# A helical minibinder for a putative pre-16S rRNA nuclease

The target is a putative pre-16S rRNA nuclease from a Candidatus Uhrbacteria bacterium, possibly a single domain of it: MTLLGLDYGTKKIGLALAEGKLAVPLRVVRYETRRELREIIRTACDEHDARTIVVGIPRPLRGGASAQTKAAEEFVAWLRREISLPVVTEDERLTTAFAKRLMRDWKGKADDDAVAAALILQTYIERHAGRESRG

The starting binder is a 91-residue helical minibinder: HHSEEEEELEREMSATISRLFKIKQWIFSQAVKESDKEKAKDEIEAAREAAQEFKEAREAGKSAEELEKLFDNFMKALNNFMDAIKKAAAQ

This is the structural model for those sequences.
């Protein structure tokens, strides 16, 4: 079963794939409109036979929601209306938000944005491995 | 000495190092011919050493600030590794 991981941004989206226990970066695509974003995601799902979409939700370590949290939640709500595949979320309290803060200081490269999507997906896989292996 | 919040942060840094190293090693295996892999040997060893320094410092109970600095050092080493991959793959 193939998972598609998404690192949502307002001007670009990072993509990653997993068919097993290892998430791998796919690409980063820039977009200007929601229509373009939908087509990017549908194309990736079709090309790789993705069965589930995983979206990272950045959350502060403490407190409720940031502006980035709300933007990602709105994206998920929109995506669920636009795509028939299951869309699940992965909280990114420390993993992706922390890594992006540090990567931003290093002037992240295009491959690094796809790596962020792979990190989101890898986190999801590792958190669900125990549930699937049920004793 | 270490709050629950600090311990959660330290755990997430450790997991992130492990996940990023695995992902970057996969990129290396796909991007660089076997005959060219020696060209990035020093950089992958430096990234592995930085990850080990973080692990040892965490086990020694070093402060969250010290662990963040070591995490940053790992990210620097990992970026150098990525640059070496790209250079080797371009040849």
């Amino acid at each position: 079963m193939t998972l598609l991981g998404l690192d949502y941004g307002t001007k670009k989206i990072g993509l990653a794939l997993a068919e097993g226990k290892l998430a791998v970066p796919l690409r980063v695509v820039r977009y200007e409109t929601r229509r373009e974003l939908r087509e990017i995601i549908r194309t990736a799902c079709d090309e790789h036979d993705a069965r589930t979409i995983v979206v990272g939700i950045p959350r502060p370590l403490r407190g409720g929601a940031s502006a980035q949290t709300k933007a990602a939640e709105e994206f998920v709500a929109w995506l669920r209306r636009e795509i028939s595949l299951p869309v699940v979320t992965e909280d990114e309290r420390l993993t992706t938000a922390f890594a992006k803060r540090l990567m931003r200081d290093w002037k992240g490269k295009a491959d690094d944005d796809a790596v962020a999507a792979a990190l989101i997906l890898q986190t999801y896989i590792e958190r669900h491995a125990g549930r699937e292996s049920r004793g | 000495h270490h709050s629950e919040e600090e311990e959660e942060l330290e755990r997430e840094m450790s997991a992130t190092i492990s996940r990023l190293f695995k992902i970057k090693q996969w990129i290396f295996s796909q991007a660089v011919k076997e005959s060219d892999k020696e060209k990035a040997k020093d950089e992958i060893e430096a990234a592995r050493e930085a990850a080990q320094e973080f692990k040892e410092a965490r086990e020694a109970g070093k402060s969250a600030e010290e662990l963040e600095k070591l995490f940053d050092n790992f990210m620097k080493a990992l970026n150098n590794f990525m640059d070496a991959i790209k250079k080797a793959a371009a040849q």

The site spans the target's helices at L94–M103 and V115–R127, a strand bearing V24 and P25, and loops around L22 and W106. The binder meets it with helices 1 and 3. All structures and changes in binding here are computed predictions, with no measurement to confirm them. Each mutant is built from the best design so far, the incumbent, and compared with it.

## Helix 1 and the target's L119 helix

What does the charge reversal E7K do in binder helix 1? Predicted binding is essentially unchanged. Neither side chain holds a steady contact with the target, so the charge probably has little to act on. Binder N79 picks up packing against the target's W106, but the starting design stays the incumbent.

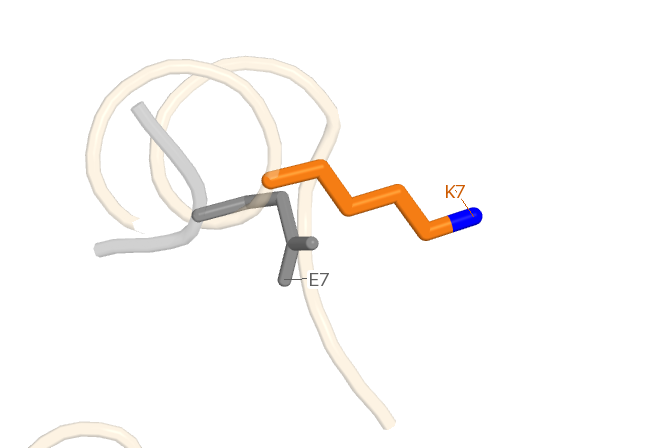
E7K has no target residue close enough to draw; close-ups show old side chains in gray, new ones in orange and target residues in blue. Each close-up shows one of several predicted models, with close polar atoms joined by dashes; the discussion ignores those that don't recur across predictions.

How does the binder take K22A and K76S together? The pair is predicted to be tolerated, though it is not kept. K22 gives up its salt bridge to the target's E126, and K76 its packing on W106. Both contacts seem dispensable, perhaps because flexible lysines gain little by trading water for a partner.

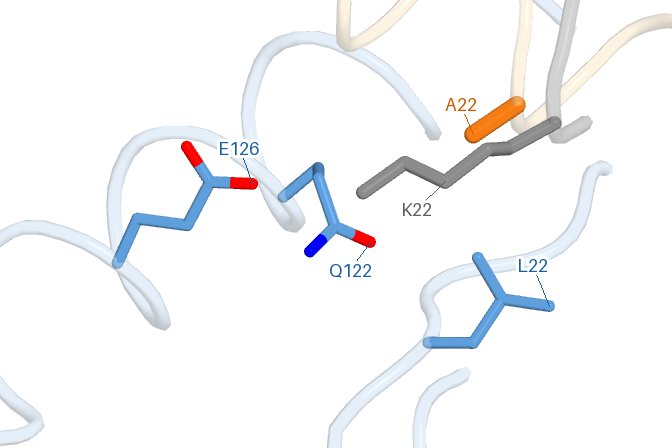
K22A is shown with target L22, Q122 and E126.

What about T16L, R19L and E68S? Predicted binding is sharply reduced, and no reliable pose emerges. In the incumbent, T16 grazes the target's T95, A99 and L119, while E68 has no steady partner. R19 lies along target L119, Q122, T123 and E126, hydrogen-bonding to T123 and forming a salt bridge with E126. Leucine can make neither polar interaction, so R19L is the chief suspect, although the edits are not separated.

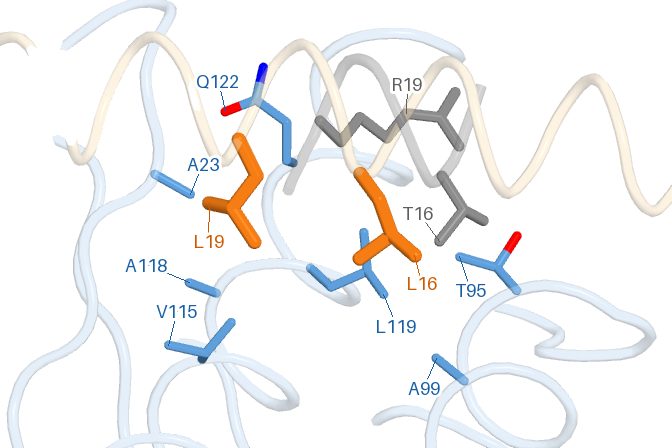
R19L and T16L, laid onto the earlier design's pose, appear with target residues including T95, A99, L119 and Q122.

What follows from I23K with I27L, further along helix 1? The combination is predicted to be severely damaging, leaving the binder without a dependable placement. I23 normally nestles against the target's P25, A118 and L119, and I27 also rests on P25. Burying a lysine charge among these nonpolar groups is plausibly costly, but the altered branching at position 27 may contribute.

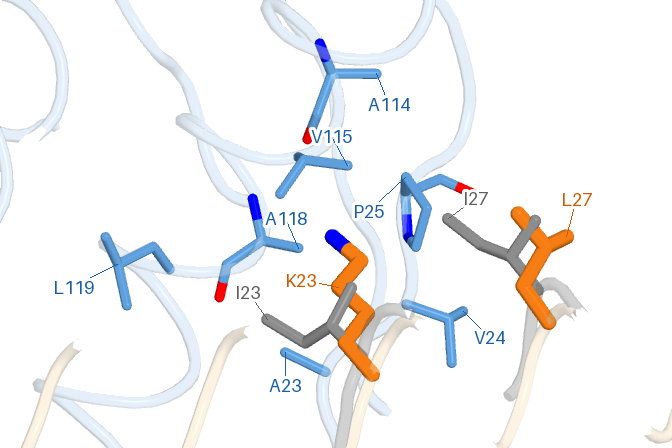
I23K and I27L, laid onto the earlier design's pose, appear with target residues including P25, V115, A118 and L119.

Does S14A make a difference? Predicted binding is about unchanged. Alanine suits a helix, but neither it nor serine steadily touches the target here. Binder M75 adds packing on the target's W106, and the starting design still stands.

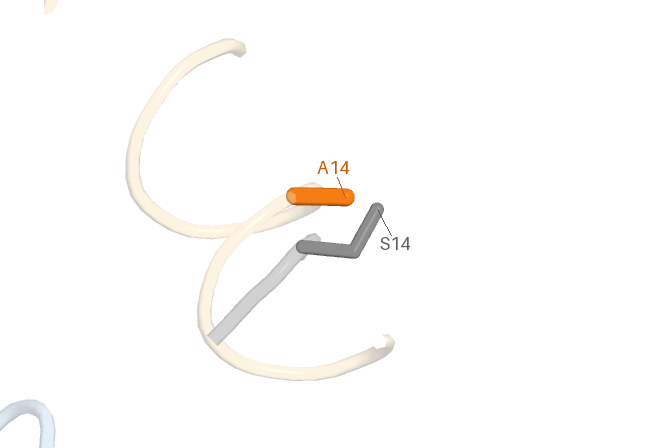
S14A is shown with no target residue near enough to draw.

## Helix 2 and the flanks of the site

What happens with A40V, in binder helix 2? Predicted binding is improved, and this mutant becomes the incumbent. Position 40 has no steady target contact before or after. A salt bridge appears between binder E68 and target R101, so valine might act through the binder's own packing, but the contacts do not establish how.

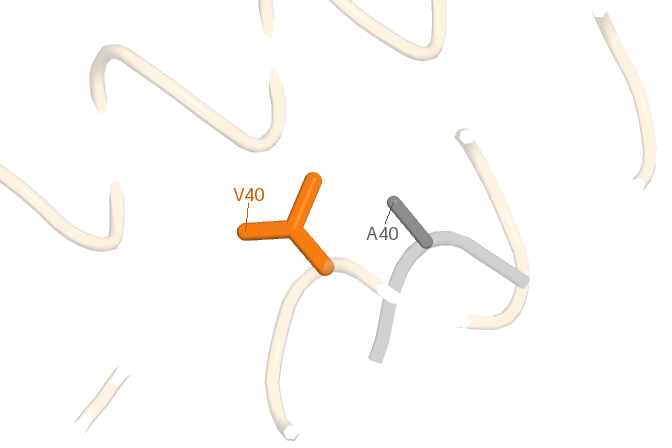
A40V lies too far from the target for any target residue to be drawn.

Where do E8D, L9F and E68A leave the design? Predicted binding is reduced, so they are dropped. Shortening E8 removes its faint contact with the target's L94. L9 packs against target F98 in this incumbent, whereas phenylalanine only brushes L61. Alanine at 68 loses both packing on F98 and the R101 salt bridge. Thinner coverage around F98 is a reasonable explanation, with no single edit clearly responsible.

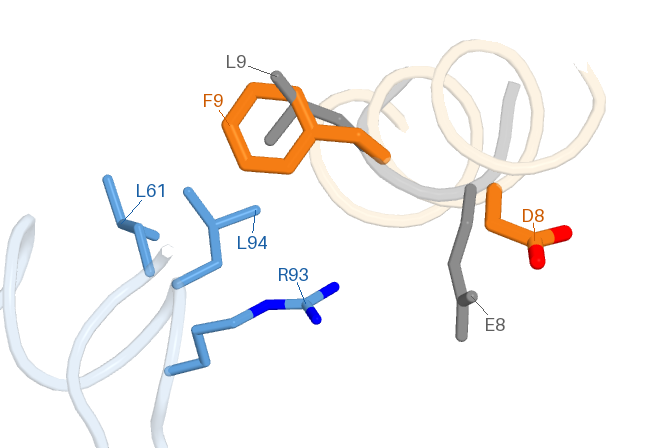
L9F and E8D appear with target L61, R93 and L94, the old binder laid onto the new pose.

And if S14A is paired with K24Y in helix 1? This is predicted to be advantageous, and both edits join A40V in the incumbent. Position 14 still has no steady partner, and tyrosine packs on the target's V115 as lysine did. Since S14A alone made little difference earlier, K24Y is the likelier cause: a broad, uncharged ring may suit the nonpolar valine better.

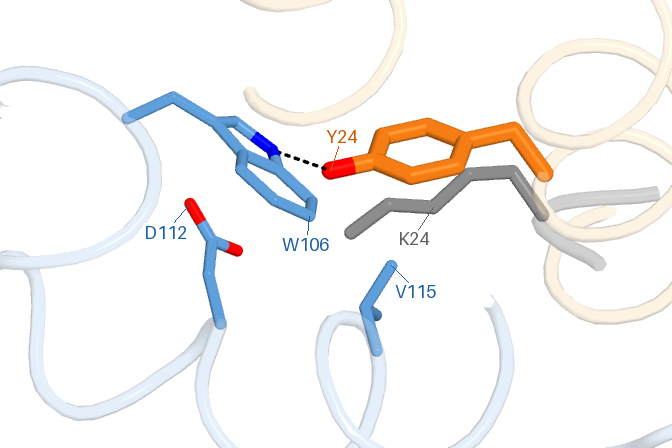
K24Y is shown with target W106, D112 and V115.

How do E68M and D72S fare in helix 3? They are predicted to be damaging and are set aside. In the current model E68 only skims the target's R101, and methionine skims L102 instead. Position 72 stays in marginal contact with L102. Removing negative charge near R101 could matter, but such light contacts explain little.

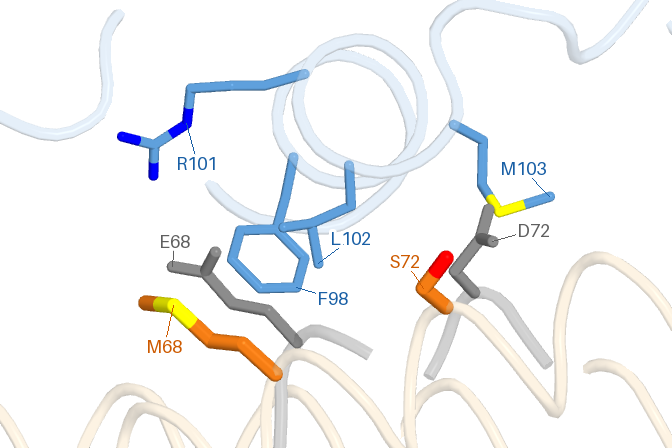
E68M and D72S are shown with target F98, R101, L102 and M103.

What does W26R do in helix 1? Predicted binding is reduced, and tryptophan stays. Its ring covers the target's L22, V24 and P25, while arginine reaches L22 and V24 but loses P25. Proline packs well against aromatic faces, and a narrow, charged side chain is probably a poorer cover for this patch.

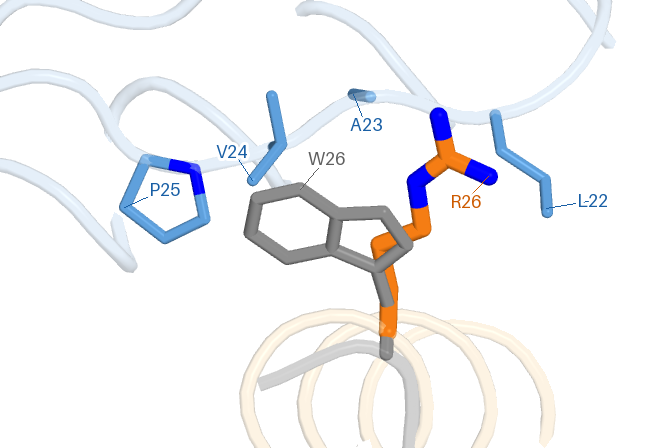
W26R is shown with target L22, A23, V24 and P25.

What comes of Q25I, D72V and A88E, spread over helices 1 and 3? Predicted binding is improved, and all three are carried forward. Binder positions 25 and 88 have no steady target contact in either form, while position 72 trades a light touch on target L102 for one on D105. The pose shifts: binder T16 and I17 now pack on F98, and L20 on A99, while R19 loses its hydrogen bond to T123 and F71 leaves F98. Better seating of helix 1 may explain the gain, which cannot be assigned to one edit.

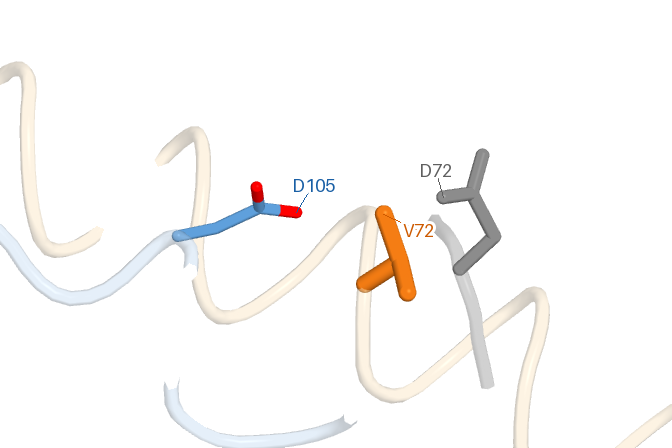
D72V appears with target D105, the old binder laid onto the new pose.

## The central patch and the target's W106 loop

What is the effect of R19L combined with F71H? Predicted binding is greatly reduced, with no trustworthy pose. In the incumbent, R19 packs along the target's L119, Q122, T123 and E126 and keeps its E126 salt bridge, despite the like charge of R127 nearby. F71 rests on target L102, a poorer match for polar histidine. Both mutants containing R19L lose their pose, which implicates that edit without isolating it.

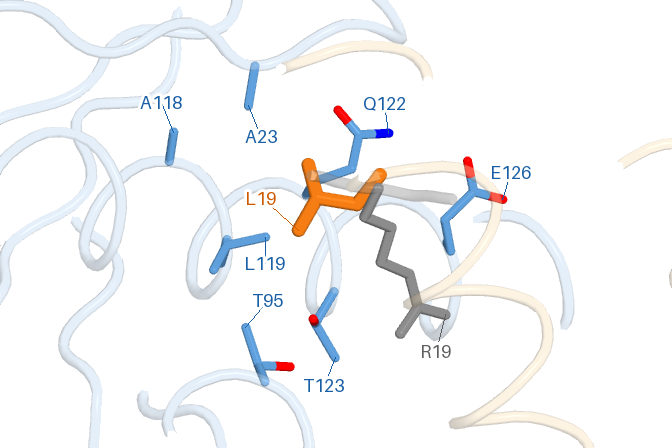
R19L is shown with target residues including L119, Q122, T123 and E126.

How about Y24D, W26F and E68Q? The set is predicted to be heavily damaging, and the binder's placement becomes uncertain. Y24 by now packs against the target's M103, W106 and V115, an unwelcoming setting for a short, charged aspartate. Phenylalanine offers less surface than W26 to target L22, V24 and P25. Glutamine lacks the charge that lets E68, resting on target L102, pair with R101. Any of these could contribute.

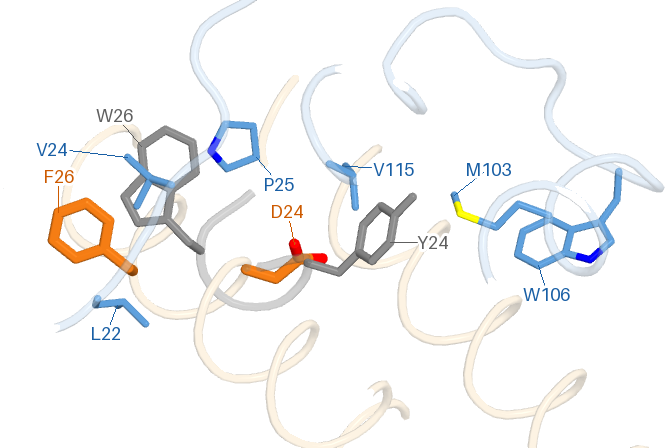
W26F and Y24D are shown with target L22, V24, P25, M103, W106 and V115.

What does N79K do on its own in helix 3? Predicted binding is reduced by a wide margin. Asparagine hydrogen-bonds to the backbone of the target's D105 and K107 and packs on W106; lysine retains only the packing. The pose shifts, and although R19 regains its hydrogen bond to T123, binder M13, T16 and I17 all leave F98. The short amide appears to secure the loop in a way that lysine cannot.

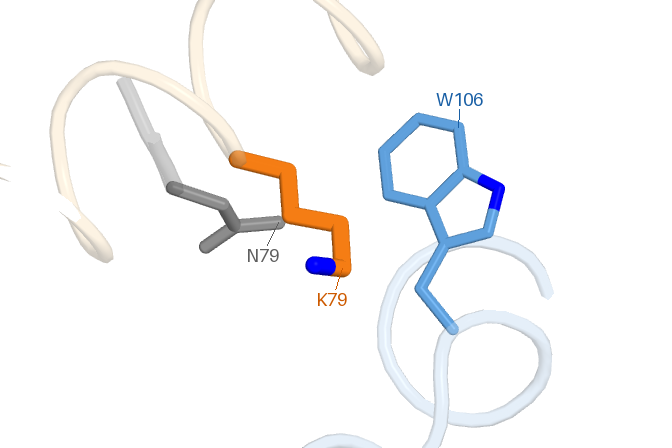
N79K appears with target W106, the old binder laid onto the new pose.

What results from E12L with L78I? Together they are predicted to be strongly damaging. Leucine at 12 still packs on the target's L94 but forfeits the R127 salt bridge, and isoleucine at 78 loses the contact with W106. In the shifted pose, binder T16 leaves T95, and both T16 and I17 leave F98. New contacts from binder E8 to R93, R19 to T123 and F71 to F98 apparently do not compensate, and either edit could be responsible.

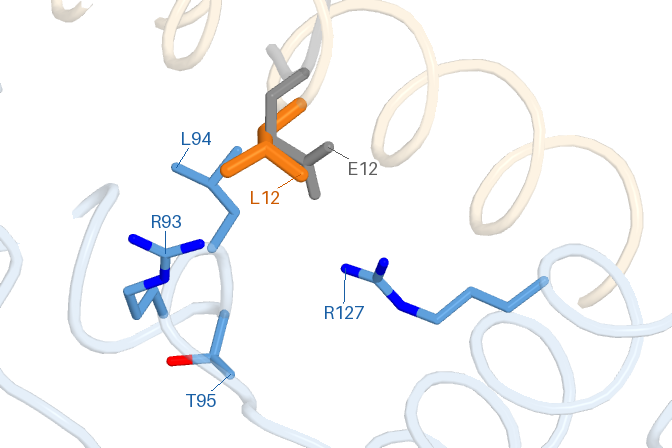
E12L is shown with target R93, L94, T95 and R127.

How does helix 3 respond to M82E? The edit is predicted to be tolerated, and the incumbent stays. Glutamate preserves methionine's packing on the target's W106 and adds G108. Binder I27 gains contact with target A110, and K86 hydrogen-bonds to the K107 backbone. This edge position seems able to accommodate a charge, though the added contacts bring no clear benefit.

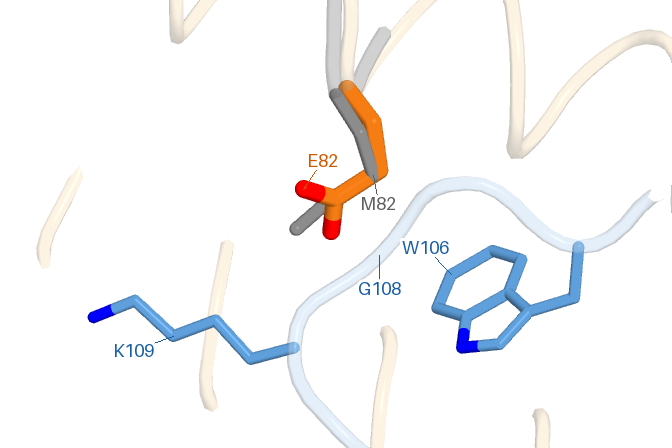
M82E is shown with target W106, G108 and K109.

## What this target wants

The best design carries S14A, K24Y, Q25I, A40V, D72V and A88E. Its modelled interface is confident, and its predicted binding is greatly improved over the start: HHSEEEEELEREMAATISRLFKIYIWIFSQAVKESDKEKVKDEIEAAREAAQEFKEAREAGKSAEELEKLFVNFMKALNNFMDAIKKEAAQ

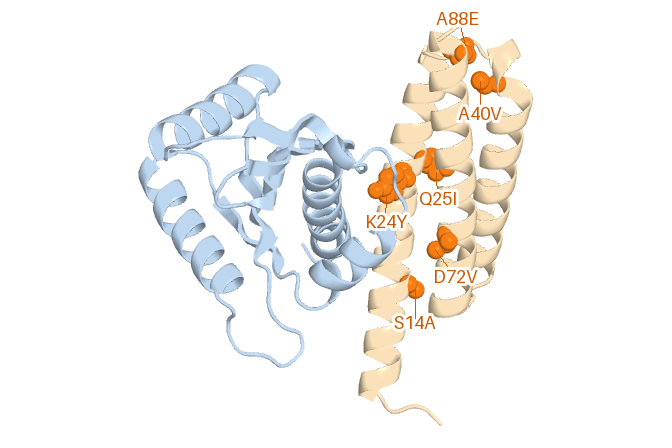
The final complex shows the target in pale blue, the binder in pale orange and side chains that differ from the start as orange spheres.

The predictions favor a largely nonpolar face on binder helix 1. M13, T16 and I17 cover the target's F98, L20 and I23 meet L119, and I27 rests on P25. Large aromatics suit position 24, against target M103, W106 and V115, and position 26, over target L22, V24 and P25. On helix 3, F71 meets target L102, while M75 and L78 pack on W106.

Around this core, the predictions favor a short amide at binder position 79 for the target's loop backbone. On evidence from combined edits only, they also favor arginine at 19 facing target E126, and glutamates at 12 and 68 facing target R127 and R101. Binder positions 7, 14, 22, 76 and 82 accept the substitutions tried. The changes to avoid are charges at binder positions 23, 24 or 26, lysine at 79, and edits that draw helix 1 away from the target's F98.